The target was TusB, a subunit of a sulfur transfer complex in Enterobacterales, and the binder was an 84-residue miniprotein.

Target sequence: MLHLIMSSPVTLDMDYLETFIGQTDDILLLQDAVYAGVANSHYFSKLIAKKQSGFYVLKEDAQARGITALLGPKFQLISYQQFVELTVKHSKQITW

Starting binder: MSMASIEEALKQLKENGVDDEAIEFLARLAARFASGDGSHTGLFDSDEDRDEWRFILERFPEFSPEAQRYFAAFLMEILALARQ

A model of the two together, with the target as the first chain:
């Protein structure tokens, strides 16, 4: 399953959201949600401890917000092409 | 998050050289989400839609930088319609 997170982490119940994310799911941060990928922000603390991969941030949104250098080590910057590929890779997508 | 924003994105895609066949598919996708079928979390209804989506993906690298940006904006807008 692909989790598309588009809202600021301040406006979302991140602890609740974490309970729906499985180990084989992919997470893509878009728009203001990219702030949840900042190192030491603590928004995904449980998942970061357990899940080895599948953490993505749209490069263009991170660049527009000036946080590319601040992203935690598990969050991979991806292009528009990779974003489109992720939306097709999974049979289901959930938007937060 | 309105149909006006989605319609503007489709217009910009056409003006930036995206072919009419792709535009028609994206318009059908947007109409499906706008009609309330977007309560489903999927971008496609069928294997045929998935194949059409893959066909667009194969051409995406040939899109101009502007077209690529408008395409991403289109996706964000239609997926926002499905937000829970």
């Amino acid at each position: 399953m692909l989790h598309l997170i588009m809202s600021s982490p301040v406006t979302l119940d991140m602890d609740y959201l974490e309970t729906f994310i499985g180990q084989t799911d992919d997470i893509l941060l878009l728009q203001d949600a990219v702030y949840a990928g900042v190192a030491n922000s603590h928004y995904f603390s449980k998942l970061i401890a357990k899940k080895q991969s599948g953490f993505y941030v749209l490069k263009e949104d991170a660049q527009a917000r000036g946080i590319t250098a601040l992203l935690g080590p598990k969050f991979q910057l991806i292009s528009y092409q990779q974003f489109v590929e992720l939306t097709v890779k999974h049979s289901k997508q959930i938007t937060w | 998050m309105s149909m006006a924003s989605i319609e503007e994105a489709l217009k910009q895609l056409k003006e930036n050289g995206v072919d009419d066949e792709a535009i028609e598919f994206l318009a059908r996708l947007a109409a499906r989400f706008a009609s309330g079928d977007g309560s489903h979390t999927g971008l496609f209804d069928s294997d045929e839609d998935r194949d059409e989506w893959r066909f667009i993906l194969e051409r995406f690298p040939e899109f101009s930088p502007e077209a690529q940006r408008y395409f991403a904006a289109f996706l964000m807008e239609i997926l926002a319609l499905a937000r829970q």

The site on TusB included a helical stretch from Tyr80 to Val88, a strand from Lys92 to Trp96, and nearby Leu4, Met6, Ser7, Leu30 and Gln31. Every structure and binding outcome described here was computed rather than measured.

## Round 1: Gly42 and Pro61

With serine in place of Gly42 and histidine in place of Pro61, the binder was predicted to bind worse than the starting design. The glycine had grazed target Gln93 and the proline had rested against Gln81. Both residue types shape the backbone, but the variant had no reliable pose to show which swap mattered.

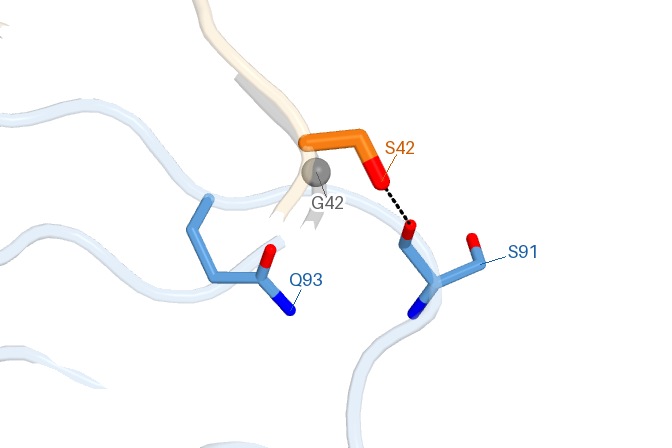
Serine in place of Gly42 near target Ser91 and Gln93, with the old residue gray, the new one orange and target residues blue. Each close-up shows one of several predicted models, with close polar atoms joined by dashes; the description keeps to bonds found in a majority of the models.

## Round 2: Arg83

Glutamine in place of the binder's Arg83 reduced predicted binding. The arginine had hydrogen-bonded to target Ser7 and lain against Thr95 and Trp96. A shorter, neutral side chain may have served this patch less well, though the new complex was too uncertain to tell.

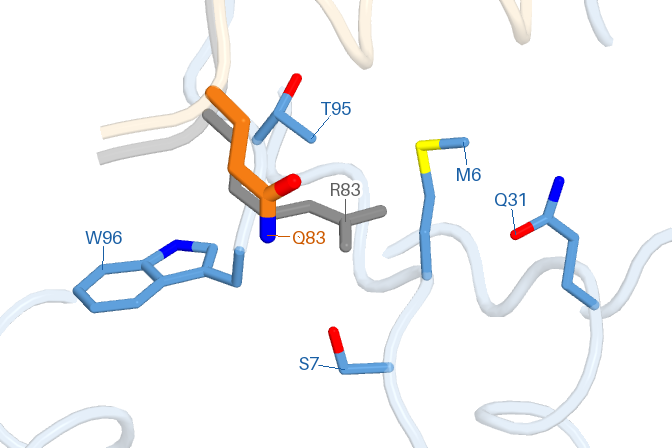
Glutamine in place of Arg83, with target Met6, Ser7, Gln31, Thr95 and Trp96.

## Round 3: Phe60

Histidine in place of Phe60 gave a poorer predicted binder. From the binder's third helix, the phenylalanine had covered target Tyr80, Gln81 and Val84. No dependable pose emerged, but a smaller, more polar ring plausibly suited that largely nonpolar surface less well.

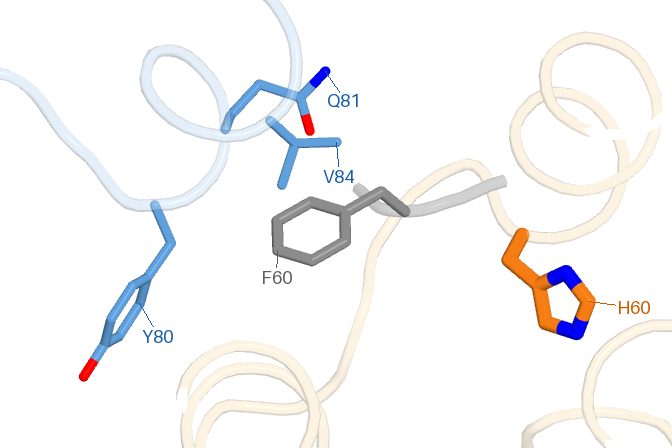
Histidine in place of Phe60, laid onto the earlier pose beside target Tyr80, Gln81 and Val84.

## Round 4: Leu79

Phenylalanine in place of Leu79 brought a large predicted gain and became the running best. In the binder's fourth helix, the leucine had touched target Leu4 and made a backbone hydrogen bond to Thr95. Phenylalanine kept both and also reached Thr87 and Gln93, suggesting that its ring filled spare room between the target's helix and strand. Binder Leu75 gained contact with target Val84, while binder Arg83 lost its hydrogen bond to Ser7.

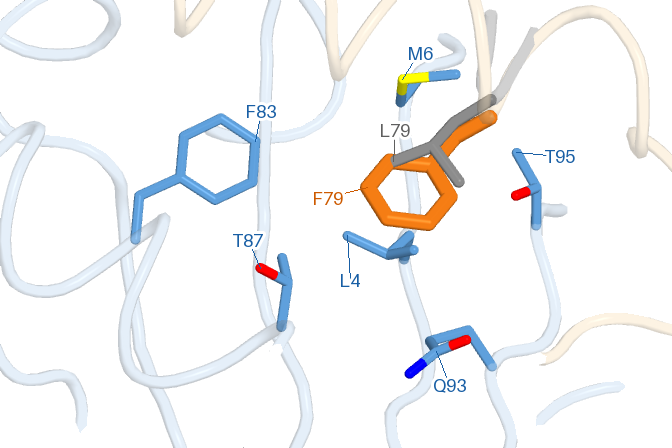
Phenylalanine in place of Leu79, among target Leu4, Met6, Phe83, Thr87, Gln93 and Thr95.

## Round 5: Thr41 and Phe60

Valine in place of Thr41, together with arginine in place of Phe60, was predicted to weaken binding greatly, and the variant could not be placed with confidence. The threonine had made no lasting target contact. Putting a charge where the ring had covered target Tyr80 and Val84 was the likelier cause, although the swaps were not separated.

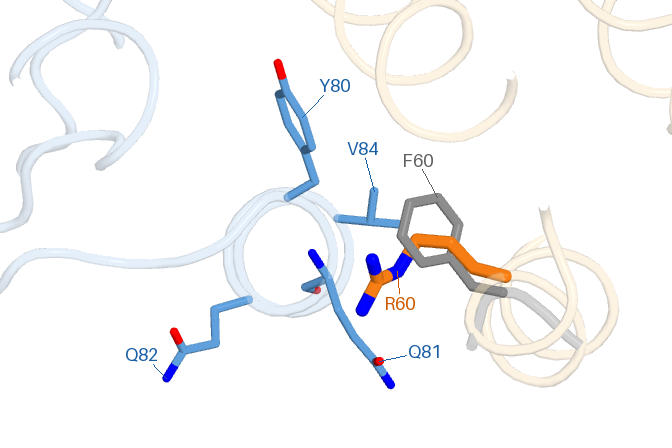
Arginine in place of Phe60, laid onto the earlier pose beside target Tyr80, Gln81, Gln82 and Val84.

## Round 6: Phe44

Predicted binding improved with glutamate in place of Phe44, and this swap joined Phe79 in the running best. The phenylalanine, in a binder loop, had leaned on target Val88, which glutamate only brushed. The contacts did not explain the gain, but the ring was evidently dispensable.

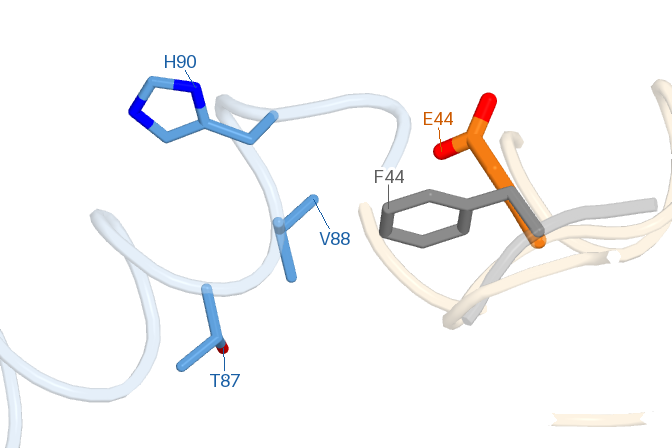
Glutamate in place of Phe44, near target Thr87, Val88 and His90.

## Round 7: Asp45

Phenylalanine in place of Asp45 was predicted to bind far worse. The aspartate had no steady partner on the target, whereas phenylalanine touched Gln93 and formed a backbone hydrogen bond with Ser91. Binder Leu43 and Trp53 gained hydrogen bonds too, but Leu43 lost target Thr87 and Leu75 lost target Val84. The new contacts may have come at the cost of a better overall fit.

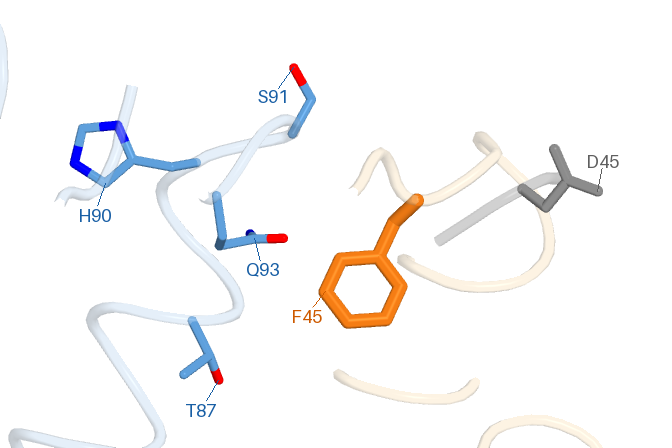
Phenylalanine in place of Asp45, with the old binder laid onto the new pose beside target Thr87, His90, Ser91 and Gln93.

## Round 8: Glu52

A large predicted loss followed from phenylalanine in place of Glu52. Neither side chain made steady contact with the target, yet binder Leu57 lost target Glu85 and binder Pro61 lost Gln81. The effect was presumably indirect, perhaps a shift of the third helix, which carried all three binder positions.

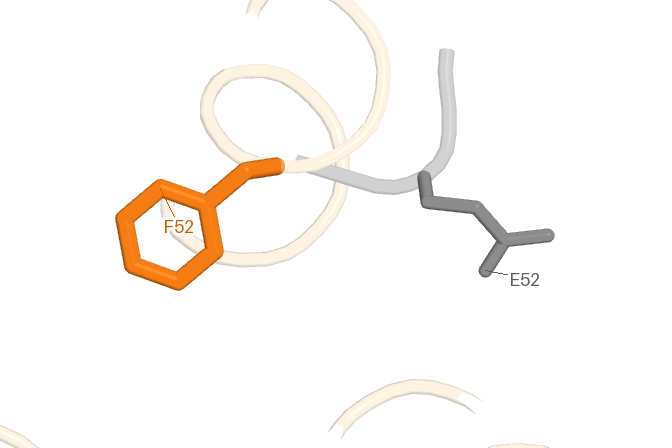
Phenylalanine in place of Glu52, with the old binder laid onto the new pose and no target residue close enough to draw.

## Round 9: Met76

With leucine in place of Met76, the design was a poorer predicted binder. Methionine had reached target Met6, Leu30, Gln31 and Phe83, and leucine kept all but Gln31. Binder Leu57 and Leu75 lost contact with target Val88 and Phe83 respectively, and Phe79 lost its hydrogen bond to Thr95. A long, flexible chain seemed to fit this hydrophobic patch better than a branched one.

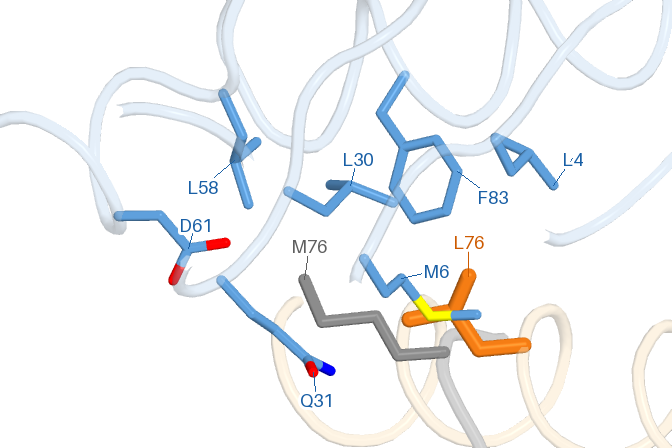
Leucine in place of Met76, among target Leu4, Met6, Leu30, Gln31, Leu58, Asp61 and Phe83.

## Round 10: Leu57 and Gln84

Phenylalanine in place of Leu57 and arginine in place of the binder's Gln84 sharply reduced predicted binding. The ring met the same target residues as leucine: Val84, Glu85 and Val88. Arginine kept glutamine's contacts with target Ile94, Thr95 and Trp96, adding Phe20 and a hydrogen bond to Tyr16. However, binder Leu75 lost target Val84 and Met76 lost Gln31, so the added bulk of either swap may have unsettled the fourth helix.

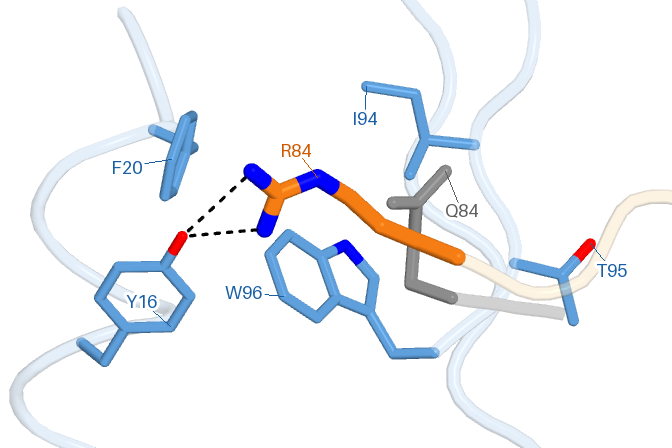
Arginine in place of Gln84, with target Tyr16, Phe20, Ile94, Thr95 and Trp96.

## Round 11: Phe71 and Gln84

Tyrosine in place of Phe71, with tryptophan in place of the binder's Gln84, was predicted to bind worse. Tyrosine still touched target Val84, and tryptophan added target Phe20 to glutamine's contacts. Meanwhile binder Leu43, Pro61 and Leu75 lost target Thr87, Gln81 and Val84 respectively. Extra reach at the binder's tip apparently did not offset those losses, which could have stemmed from either swap.

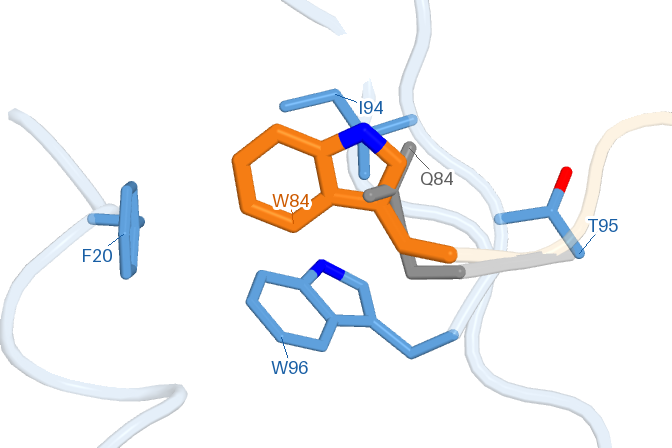
Tryptophan in place of Gln84, with target Phe20, Ile94, Thr95 and Trp96.

## Round 12: Leu43 and Ala72

Methionine in place of Leu43 and arginine in place of Ala72 made a far poorer predicted binder, with no trustworthy pose. The leucine had contacted target Thr87, Val88 and Gln93, while the alanine had nestled against Tyr80 and Phe83. A long, charged side chain could have crowded those rings, but its effect was not isolated.

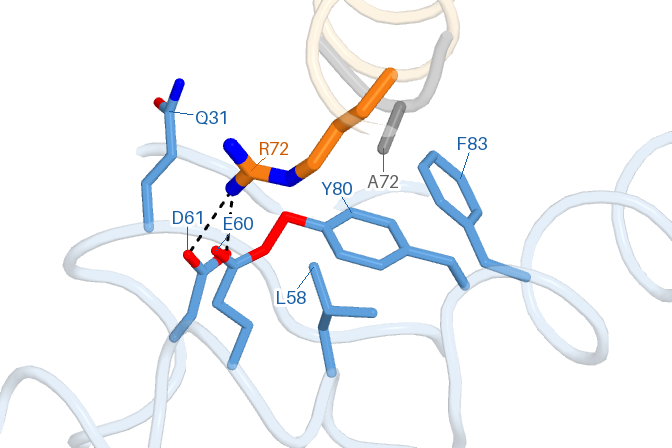
Arginine in place of Ala72, with target Gln31, Leu58, Glu60, Asp61, Tyr80 and Phe83.

## Round 13: Phe60

Glutamate in place of the binder's Phe60 was predicted to weaken binding severely, and left the pose unresolved. Histidine, arginine and glutamate had now all appeared here in poorer variants, suggesting that the surface formed by target Tyr80, Gln81 and Val84 preferred a nonpolar partner.

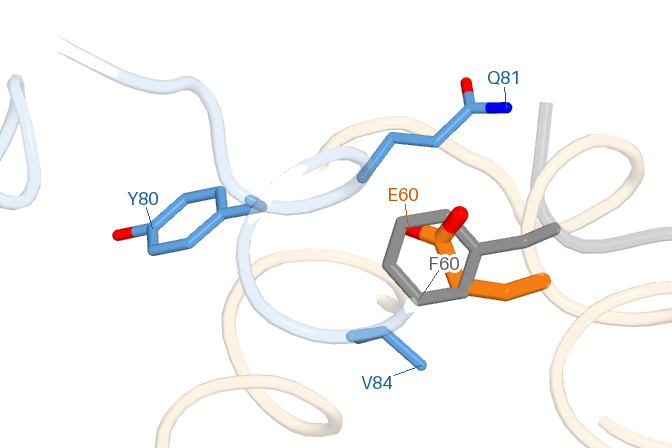
Glutamate in place of Phe60, laid onto the earlier pose beside target Tyr80, Gln81 and Val84.

## Round 14: Pro61 and Gln84

Predicted binding was reduced by tyrosine in place of Pro61 combined with histidine in place of the binder's Gln84. Tyrosine traded proline's contact with target Gln81 for a hydrogen bond to Glu85, while histidine kept Thr95 and Trp96 but lost Ile94. Binder Gln68 gained a hydrogen bond to Gln81, but Leu57, Phe60 and Met76 lost target Val84, Tyr80 and Gln31 respectively. The new polar links seemed a poor exchange for that packing.

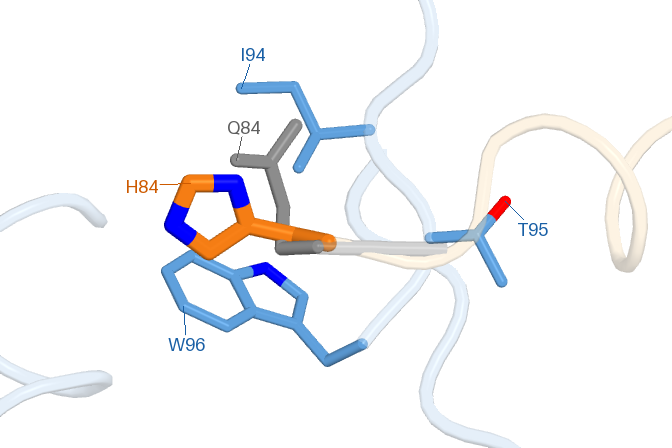
Histidine in place of Gln84, with target Ile94, Thr95 and Trp96.

## Round 15: Leu43 and Glu44

Valine in place of Leu43 and isoleucine in place of Glu44 were together predicted to strengthen binding greatly, and both entered the running best. Valine kept only target Val88, giving up Thr87 and Gln93, and isoleucine, like glutamate, merely skimmed Val88. Around them, binder Thr41 took over backbone hydrogen bonding to Gln93, Trp53 reached target Val84, and Phe79 reached target Phe83. The two β-branched residues may have reshaped the loop and let their neighbors settle closer, though neither was tested alone.

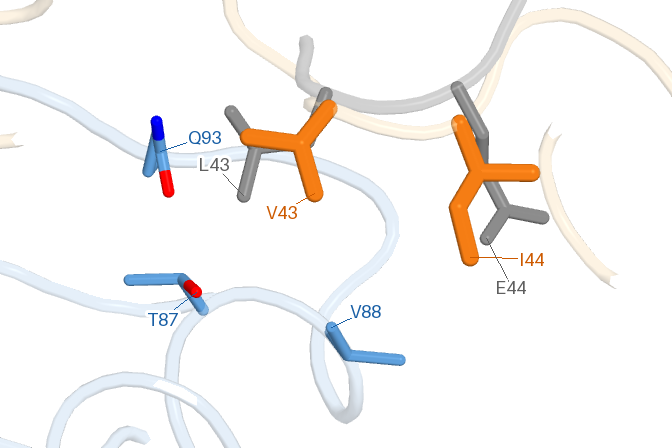
Valine in place of Leu43 and isoleucine in place of Glu44, near target Thr87, Val88 and Gln93.

## Round 16: Leu57 and Leu75

Phenylalanine in place of Leu57 and asparagine in place of Leu75 produced a large predicted loss, without a credible pose. Both leucines had touched target Val84, with Leu57 also meeting Glu85 and Val88, and Leu75 meeting Phe83. Either extra bulk or a polar amide could have spoiled this hydrophobic cluster.

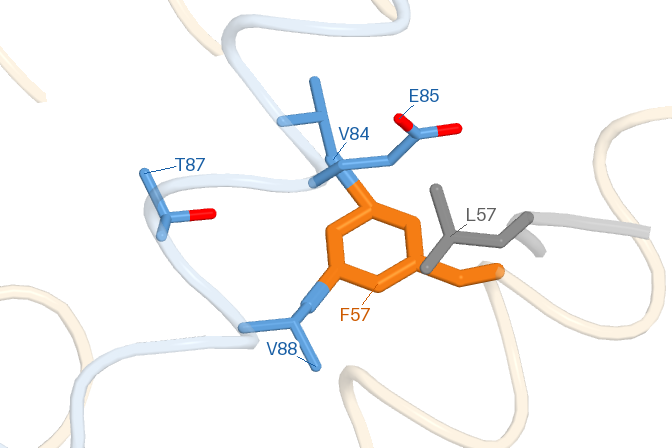
Phenylalanine in place of Leu57, with target Val84, Glu85, Thr87 and Val88.

## Round 17: Phe79

With tyrosine in place of Phe79, the binder was predicted to bind worse. Tyrosine retained target Leu4, Thr87, Gln93 and the backbone bond to Thr95, but lost Phe83. Contact with target Val88 passed from binder Val43 to Ile44. The space seemed to suit a ring better than leucine, but to accommodate an added hydroxyl poorly.

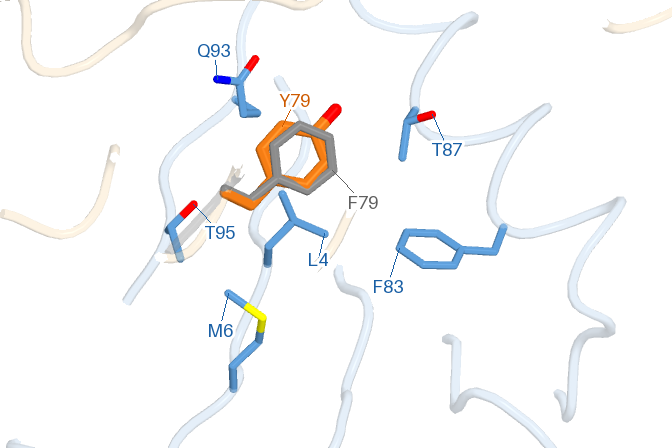
Tyrosine in place of Phe79, among target Leu4, Met6, Phe83, Thr87, Gln93 and Thr95.

## What the predictions favored

The best design came from round 15 and differed from the start by Val43, Ile44 and Phe79. It was a far better predicted binder, with a confidently modelled interface.

Final binder: MSMASIEEALKQLKENGVDDEAIEFLARLAARFASGDGSHTGVIDSDEDRDEWRFILERFPEFSPEAQRYFAAFLMEIFALARQ

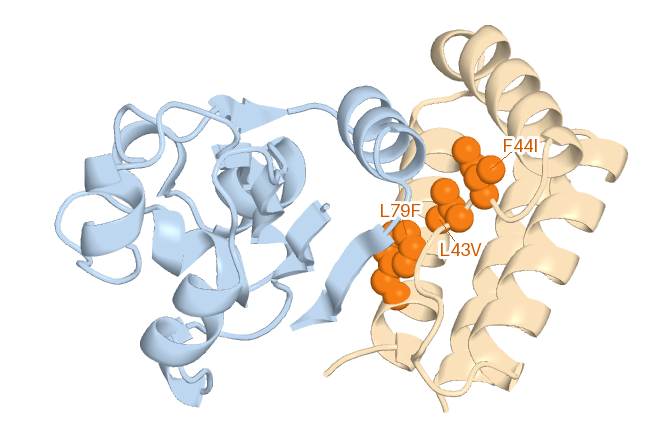
The final complex, with the target pale blue, the binder pale orange and side chains that differ from the start as orange spheres.

The predictions favored a largely nonpolar face against the target's Tyr80, Phe83, Val84 and Val88. On the binder, single swaps supported phenylalanine at 60, flexible methionine at 76 reaching toward target Met6, Leu30 and Gln31, and phenylalanine at 79 between the target's helix and strand. Trp53, Leu57, Pro61, Phe71, Ala72 and Leu75 completed that face, although none was swapped alone.

Along the target's strand, the favored design made backbone hydrogen bonds from binder Thr41 to Gln93 and from binder Phe79 and Gln84 to Thr95. It kept Arg83 against target Trp96 and paired β-branched residues at loop positions 43 and 44.

The predictions argued against polar or charged residues at binder position 60, a hydroxyl on the ring at 79, and phenylalanine at 45 or 52. They also disfavored variants that won hydrogen bonds or contacts at the rim while loosening the packing along the target's helix.